Scientist: The target is a flavodoxin domain-containing protein from Actinomycetes: MKNVLVAYATRMGATAEIAEAIADELRSADLAVDVRACSPDLDAAGYDAVVIGSPVYLNRWLKDAVDYLKRHATELSRRPVWLFQSGPCGEGAADEQIGAPVAVRKAAILIGTDPPRTFGGRLDRTKATGPVSRWMATGTYEGDFRDFDKIRAWASSIAGELTQPSSNGETRHRPAVPQSRRRHSRIKVDR

The starting minibinder is: MMSEAEKEALLQKLKPKLYAWKASGGKSKTPDELYDELKAVVDAEEGVPEDFLDMALIAFSYQ

Folding the sequences together gives this model.
Amino acid sequence: MKNVLVAYATRMGATAEIAEAIADELRSADLAVDVRACSPDLDAAGYDAVVIGSPVYLNRWLKDAVDYLKRHATELSRRPVWLFQSGPCGEGAADEQIGAPVAVRKAAILIGTDPPRTFGGRLDRTKATGPVSRWMATGTYEGDFRDFDKIRAWASSIAGELTQPSSNGETRHRPAVPQSRRRHSRIKVDR
Amino acid sequence: MMSEAEKEALLQKLKPKLYAWKASGGKSKTPDELYDELKAVVDAEEGVPEDFLDMALIAFSYQ
Repeated sequence: MKNVLVAYATRMGATAEIAEAIADELRSADLAVDVRACSPDLDAAGYDAVVIGSPVYLNRWLKDAVDYLKRHATELSRRPVWLFQSGPCGEGAADEQIGAPVAVRKAAILIGTDPPRTFGGRLDRTKATGPVSRWMATGTYEGDFRDFDKIRAWASSIAGELTQPSSNGETRHRPAVPQSRRRHSRIKVDR
Repeated sequence: MMSEAEKEALLQKLKPKLYAWKASGGKSKTPDELYDELKAVVDAEEGVPEDFLDMALIAFSYQ
């Protein structure tokens, strides 16, 4: 049984819920899965594969996730890695793909993995606390744009790759990010 | 360390930059250039909570 780490950063909880959904789907495929918040002490070396994700705000991942990628790049490069991000909100956001922030794109090259898969985000003002919550409360935009069927389908594709007979026991290393398939000239909203 | 009034004052320094960028349709500068500008404002202050800028950007996403 392969052992998978699903690591995430979050501030409002939405990306943690995506990470748990990914983990549940991987577990249904008989993979052992740990779900952990990104931290300096979270070692990748104990896992056969790693899935890592963060929300995107102003074209950036949260610092904890970026620091994790950089700090553990060598160990991550020795095993299969998948990246995901959440962010798009509004009509059609569940189908939107966005480009990787610069720091993440650089880290993906060092690790040898594809750019992140994009999932829709959630804006829920009831999760806000502290002095910034008053500003958040004046906004007119709110909703949950996550499509958990798409999230589970992506996790199922990962499980399929990890359970294929030809890759058992080998460190899986993907080539540098294919430029044409994930980075069409603009992000489209699918229906 | 930062008082609630000091946090509010810092937020009021960030908001005009974010709203000006939004009013330009995101064209006055790249997201990374805007982030660097906002971070410079935050870094000029002492005692700022580590996640303060993150939370400001989250609040902006509701606007």

Colleague: All structures and outcomes here are computed rather than measured, so real binding may differ.

Scientist: The first trial is D51N's loop mutation paired with one in helix 3, D51→N + F60→Y. Binder D51 grazes target R11, and F60 rests on target W135. What happens?

Colleague: Predicted affinity holds about level, so the starting design remains the template. N51 grazes target K127, while Y60 keeps W135 and adds target L58. An extra hydroxyl seems tolerable there.

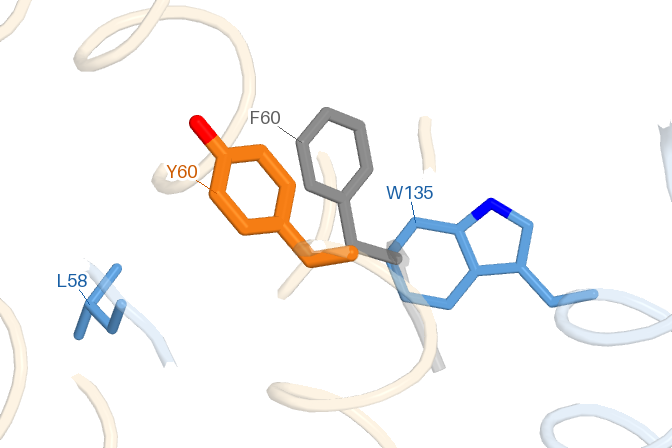
F60→Y near target L58 and W135, with the old side chain gray, the new one orange and target residues blue. These views use one predicted model apiece and draw its polar contacts as dashes; the text counts only contacts that most of the models share.

Scientist: And E8→Q + I58→L? E8 forms a salt bridge with target R134; I58 contacts target R11, M12 and Y57.

Colleague: The calculation strongly disfavors it and finds no reliable binding mode. Either the lost charge or leucine's different branching could be responsible.

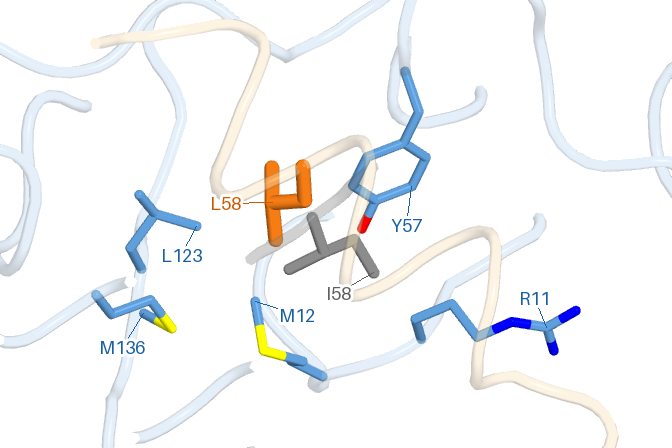
I58→L beside target R11, M12 and Y57.

Scientist: What about L57→F + F60→N, whose original side chains touch target L58 and W135, respectively?

Colleague: Predicted affinity falls sharply, and the binder's placement becomes uncertain. Phenylalanine may crowd the site, or asparagine may cover the tryptophan poorly.

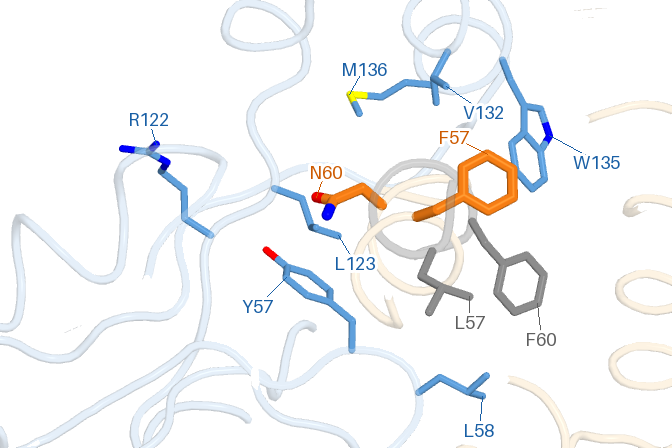
L57→F + F60→N, overlaid on the template's pose, near target L58 and W135.

Scientist: Next is E8→T + M55→D. E8 pairs with target R134, and M55 lies against target R11 and V132.

Colleague: That is expected to hurt. T8 makes no lasting contact. D55 bridges to R11, but binder D54 loses its own bridge there, so the new charge may merely replace an existing interaction while sacrificing nonpolar contact.

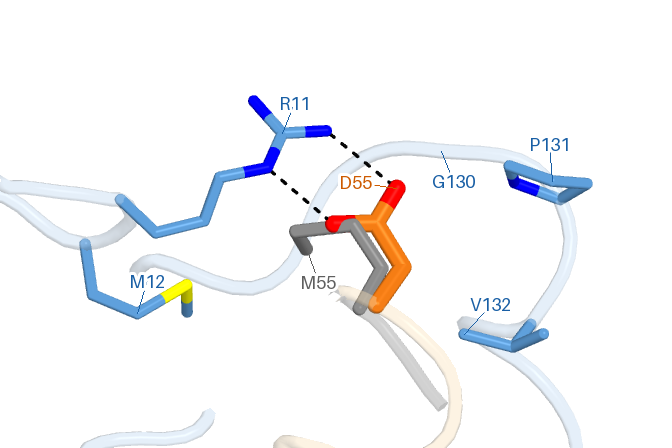
M55→D near target R11, M12 and V132.

Scientist: How about P31→S + M55→Y? P31 touches target L58 and N59; M55 again starts against R11 and V132.

Colleague: Predicted affinity rises, and this becomes the template. S31 retains L58, Y55 lies against target R11 and M12, and binder E8 reaches target P131. The ring plausibly offers those long side chains a broader surface, though either mutation could contribute.

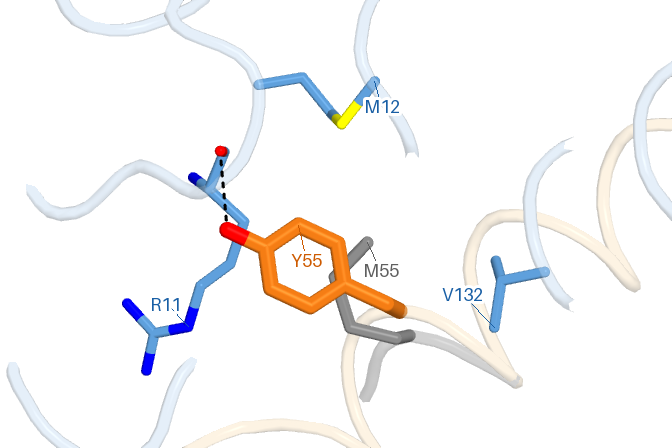
M55→Y with target R11, M12 and V132.

Scientist: Then L11→E + Y35→F? Binder L11 covers target P131, V132 and W135, while Y35 meets target L58 and R60.

Colleague: It is computed to be very unfavorable, with no dependable complex. Placing a charge against that nonpolar patch is probably costly, although the missing hydroxyl could also matter.

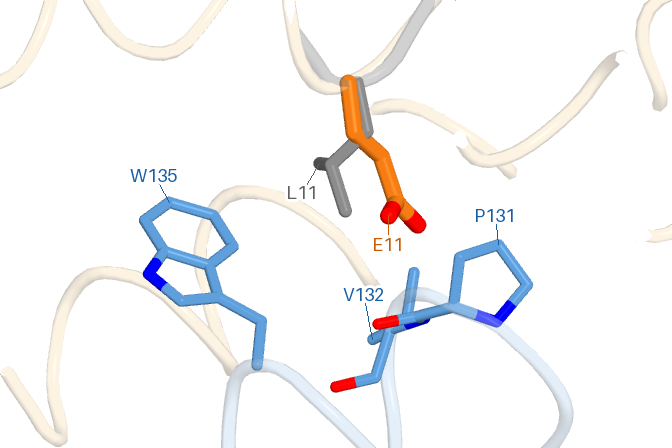
L11→E, overlaid on the template's pose, beside target P131, V132 and W135.

Scientist: Take L38→H + F60→V. L38 only brushes target L58, and F60 sits against target W135.

Colleague: Predicted affinity drops steeply, and no convincing arrangement emerges. Valine may be too short to replace the ring, or polar histidine may disturb the binder's own packing.

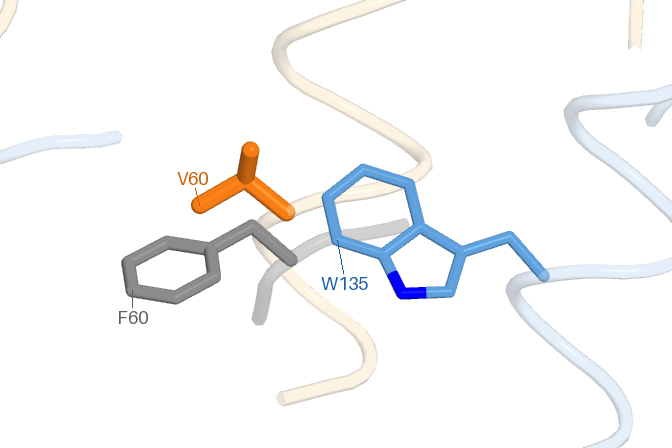
F60→V, overlaid on the template's pose, near target W135.

Scientist: What of S28→Y + D51→N + S61→T? S28 has no stable target contact, D51 now bridges to target R11, and S61 skims target L123.

Colleague: The calculation favors this set, making it the template. Y28 stays off the interface, and N51 hydrogen-bonds to R11. T61 touches target Y57 and hydrogen-bonds to the backbone of target L58. Threonine's methyl and hydroxyl seem to suit that mixed surface, but its share isn't isolated.

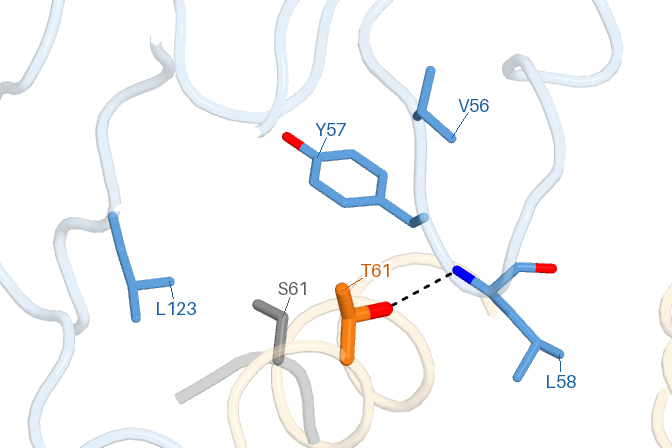
S61→T among target V56, Y57, L58 and L123.

Scientist: And I58→T + A59→G? I58 nestles among target R11, M12, Y57 and M136; A59 touches target W135 and M136.

Colleague: This is expected to hurt badly, and the binder has no clear position. Both mutations remove nonpolar surface, and glycine may also loosen helix 3.

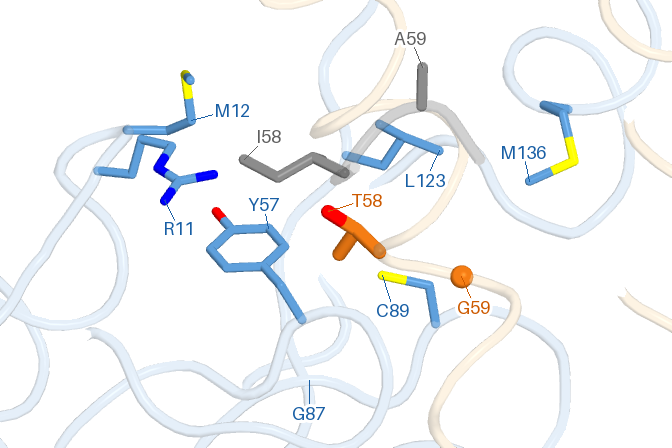
I58→T + A59→G near target R11, M12, Y57 and M136.

Scientist: Consider Y55→Q + F60→Y. Y55 hydrogen-bonds to target R11's backbone and contacts R11, M12, K127, A128 and M136. F60 touches target L58 and W135.

Colleague: Predicted affinity falls a long way. Y60 keeps both partners. Q55 hydrogen-bonds to the target backbone at K127 and T129 but packs only against A128, and binder N51 and I58 lose R11. Since Y60 seemed tolerable earlier, losing the ring at 55 is the likelier cause.

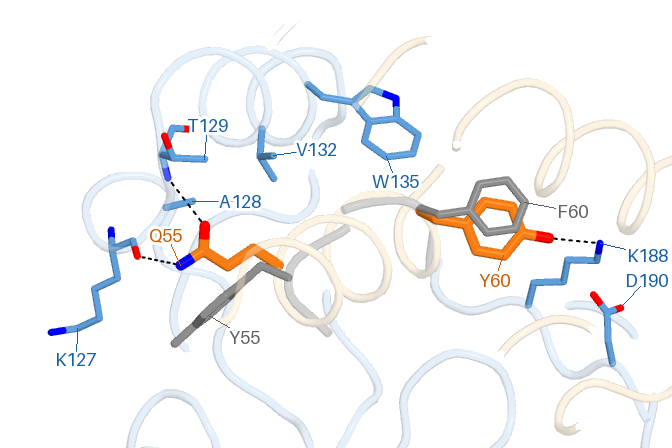
Y55→Q + F60→Y near target K127, A128, T129 and W135.

Scientist: What does K7→E + L57→A do? K7 touches target P131, and binder L57 touches target L58.

Colleague: It is computed to be favorable and becomes the template. Both contacts persist, binder E4 gains a salt bridge with target R134, and E8 regains P131. A more acidic helix 1 may suit that arginine, while alanine apparently suffices at 57.

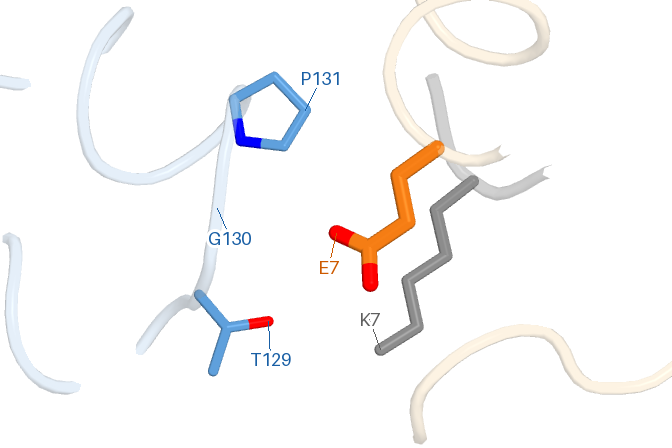
K7→E beside target T129, G130 and P131.

Scientist: Now E4→N + L18→Y? E4 holds that bridge to target R134, and L18 rests on target L58.

Colleague: The pair is heavily disfavored by the calculation. N4 touches target P131 instead. Y18 keeps L58, but binder W21 loses it. The missing charge, crowding by tyrosine, or both could explain this.

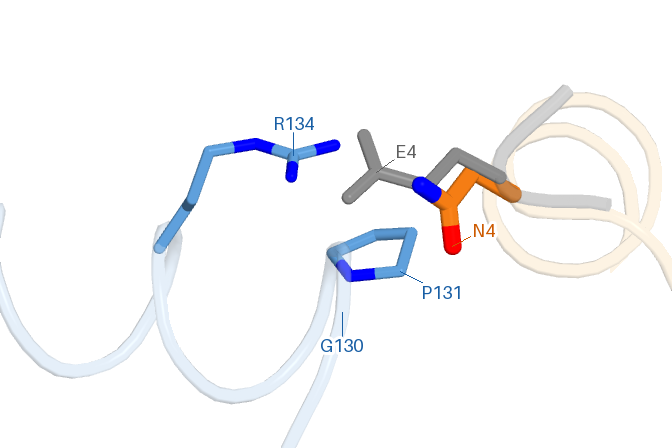
E4→N near target G130, P131 and R134.

Scientist: And E4→M + Q63→F? Besides E4's bridge, Q63 leans on target W135 and hydrogen-bonds to its backbone and to target T138.

Colleague: Predicted affinity falls markedly. M4 touches target G130, and binder E8 takes over the R134 bridge. F63 keeps the W135 contact but cannot make either hydrogen bond, which may be the greater loss.

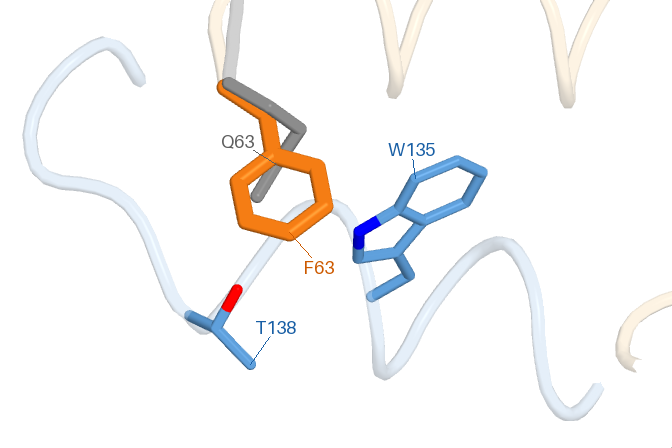
Q63→F beside target W135 and T138.

Scientist: How does D32→E + Y35→E + A57→K fare? D32 bridges to target R60, Y35 lies against it, and A57 touches target L58.

Colleague: The calculation disfavors it. E35 takes the bridge, E32 merely touches R60, and K57 still meets L58. Binder S31 loses its hydrogen bonds to the target backbone and W21 loses L58, suggesting poorer seating without any extra bridge.

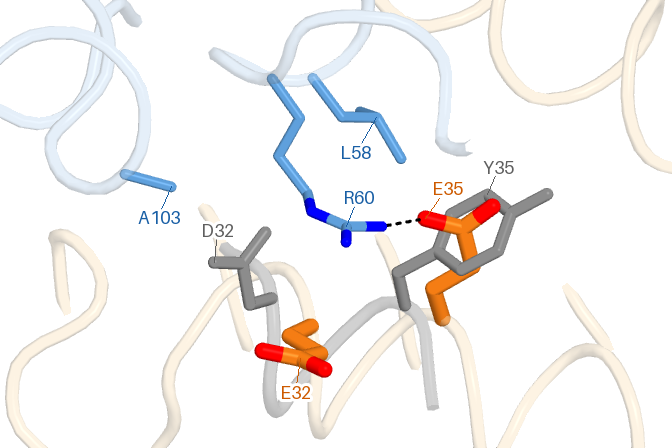
D32→E + Y35→E near target L58 and R60.

Scientist: What about S31→I + P49→V? S31 hydrogen-bonds to the backbone of target L58 and N59 and touches R60. P49 has no persistent target contact.

Colleague: That is expected to hurt considerably. V49 remains uninvolved. I31 touches L58 and N59 without hydrogen bonds, and binder W21 and L34 lose L58. Its bulk may push them away, though losing proline could also alter the loop.

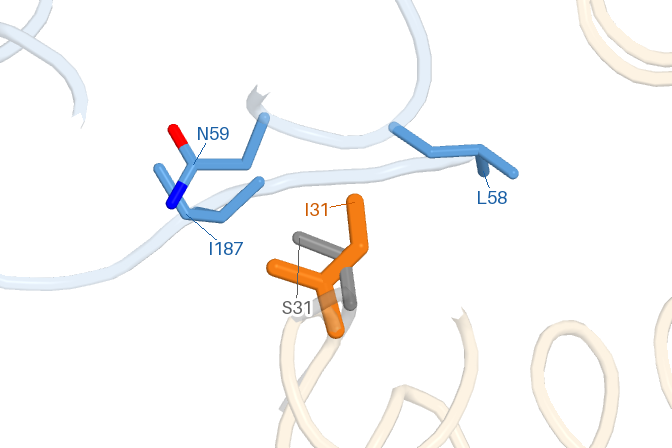
S31→I near target L58 and N59, with the template overlaid on the new pose.

Scientist: Then A59→S + Y62→K? A59 meets target W135 and M136. Y62 contacts target Y57, C89, L123 and Y141 and hydrogen-bonds to G87's backbone.

Colleague: Predicted affinity plunges, leaving no trustworthy complex. Lysine probably fills the tyrosine's largely nonpolar site poorly, and serine adds polarity at another nonpolar contact.

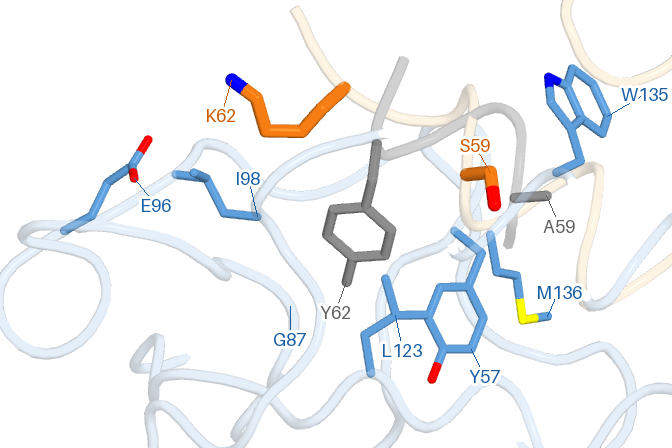
A59→S + Y62→K, overlaid on the template's pose, near target Y57, G87, L123, W135 and M136.

Scientist: And S31→Q + F60→W? S31 has those two backbone hydrogen bonds, and F60 spans target L58 and W135.

Colleague: It is computed to be highly unfavorable. W60 keeps both contacts, and Q31 touches target L58 and N59 but hydrogen-bonds only to N59's backbone. Binder W21 and L34 again lose L58, so extra bulk at either position may interfere.

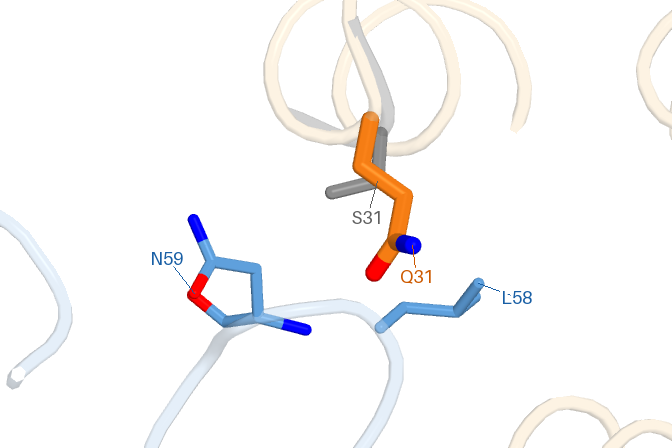
S31→Q near target L58 and N59, with the template overlaid on the new pose.

Scientist: What about A59→G + F60→M + Q63→E? All three original residues touch target W135, with A59 also on M136, F60 on L58 and Q63 bonded to T138.

Colleague: Predicted affinity falls greatly and the binder shifts. M60 keeps only W135, G59 grazes M136, and E63 brushes W135 and target Y141 without hydrogen bonds. Together they probably loosen the hold around the tryptophan.

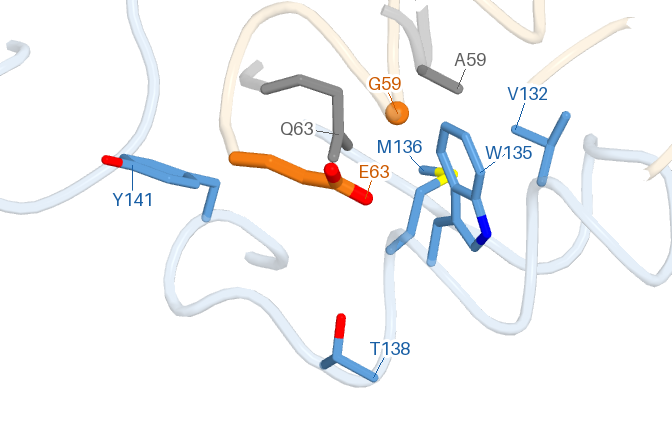
A59→G + Q63→E near target W135, M136, T138 and Y141.

Scientist: Which design is best overall?

Colleague: The template carrying K7→E + S28→Y + P31→S + D51→N + M55→Y + L57→A + S61→T. Its predicted affinity is far above the start's, with a confidently modelled interface: MMSEAEEEALLQKLKPKLYAWKASGGKYKTSDELYDELKAVVDAEEGVPENFLDYAAIAFTYQ

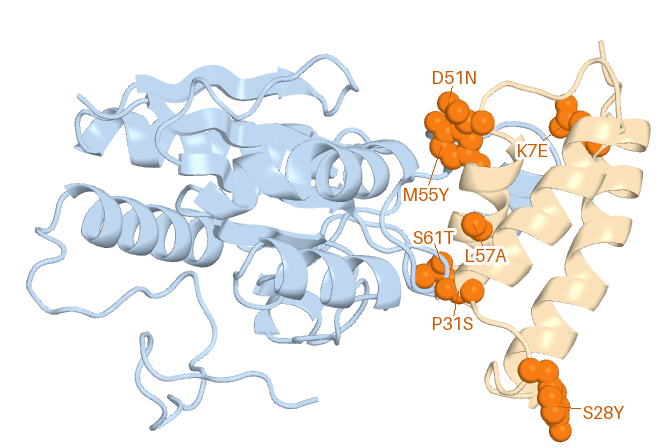
The final complex, with the target pale blue, the binder pale orange and side chains differing from the start as orange spheres.

Scientist: So what does this target want from a binder?

Colleague: The predictions favor nonpolar cover for target W135 and L58, from binder L11, L18, W21, L34, A59 and a phenylalanine or perhaps tyrosine at 60. They favor binder Y55 and I58 against target R11 and M12, and Y62 beside target Y57 and Y141.

Around these, they favor small side chains at binder 31 and 57, hydrogen bonding from S31, T61 and Q63, and acidic E4, D32 and D54 facing target R134, R60 and R11, respectively. They argue against shrinking or charging the main nonpolar contacts, glycine at 59, bulk at 31 and extra acids that only displace an existing bridge. Because every trial combines mutations, these individual preferences remain inferences.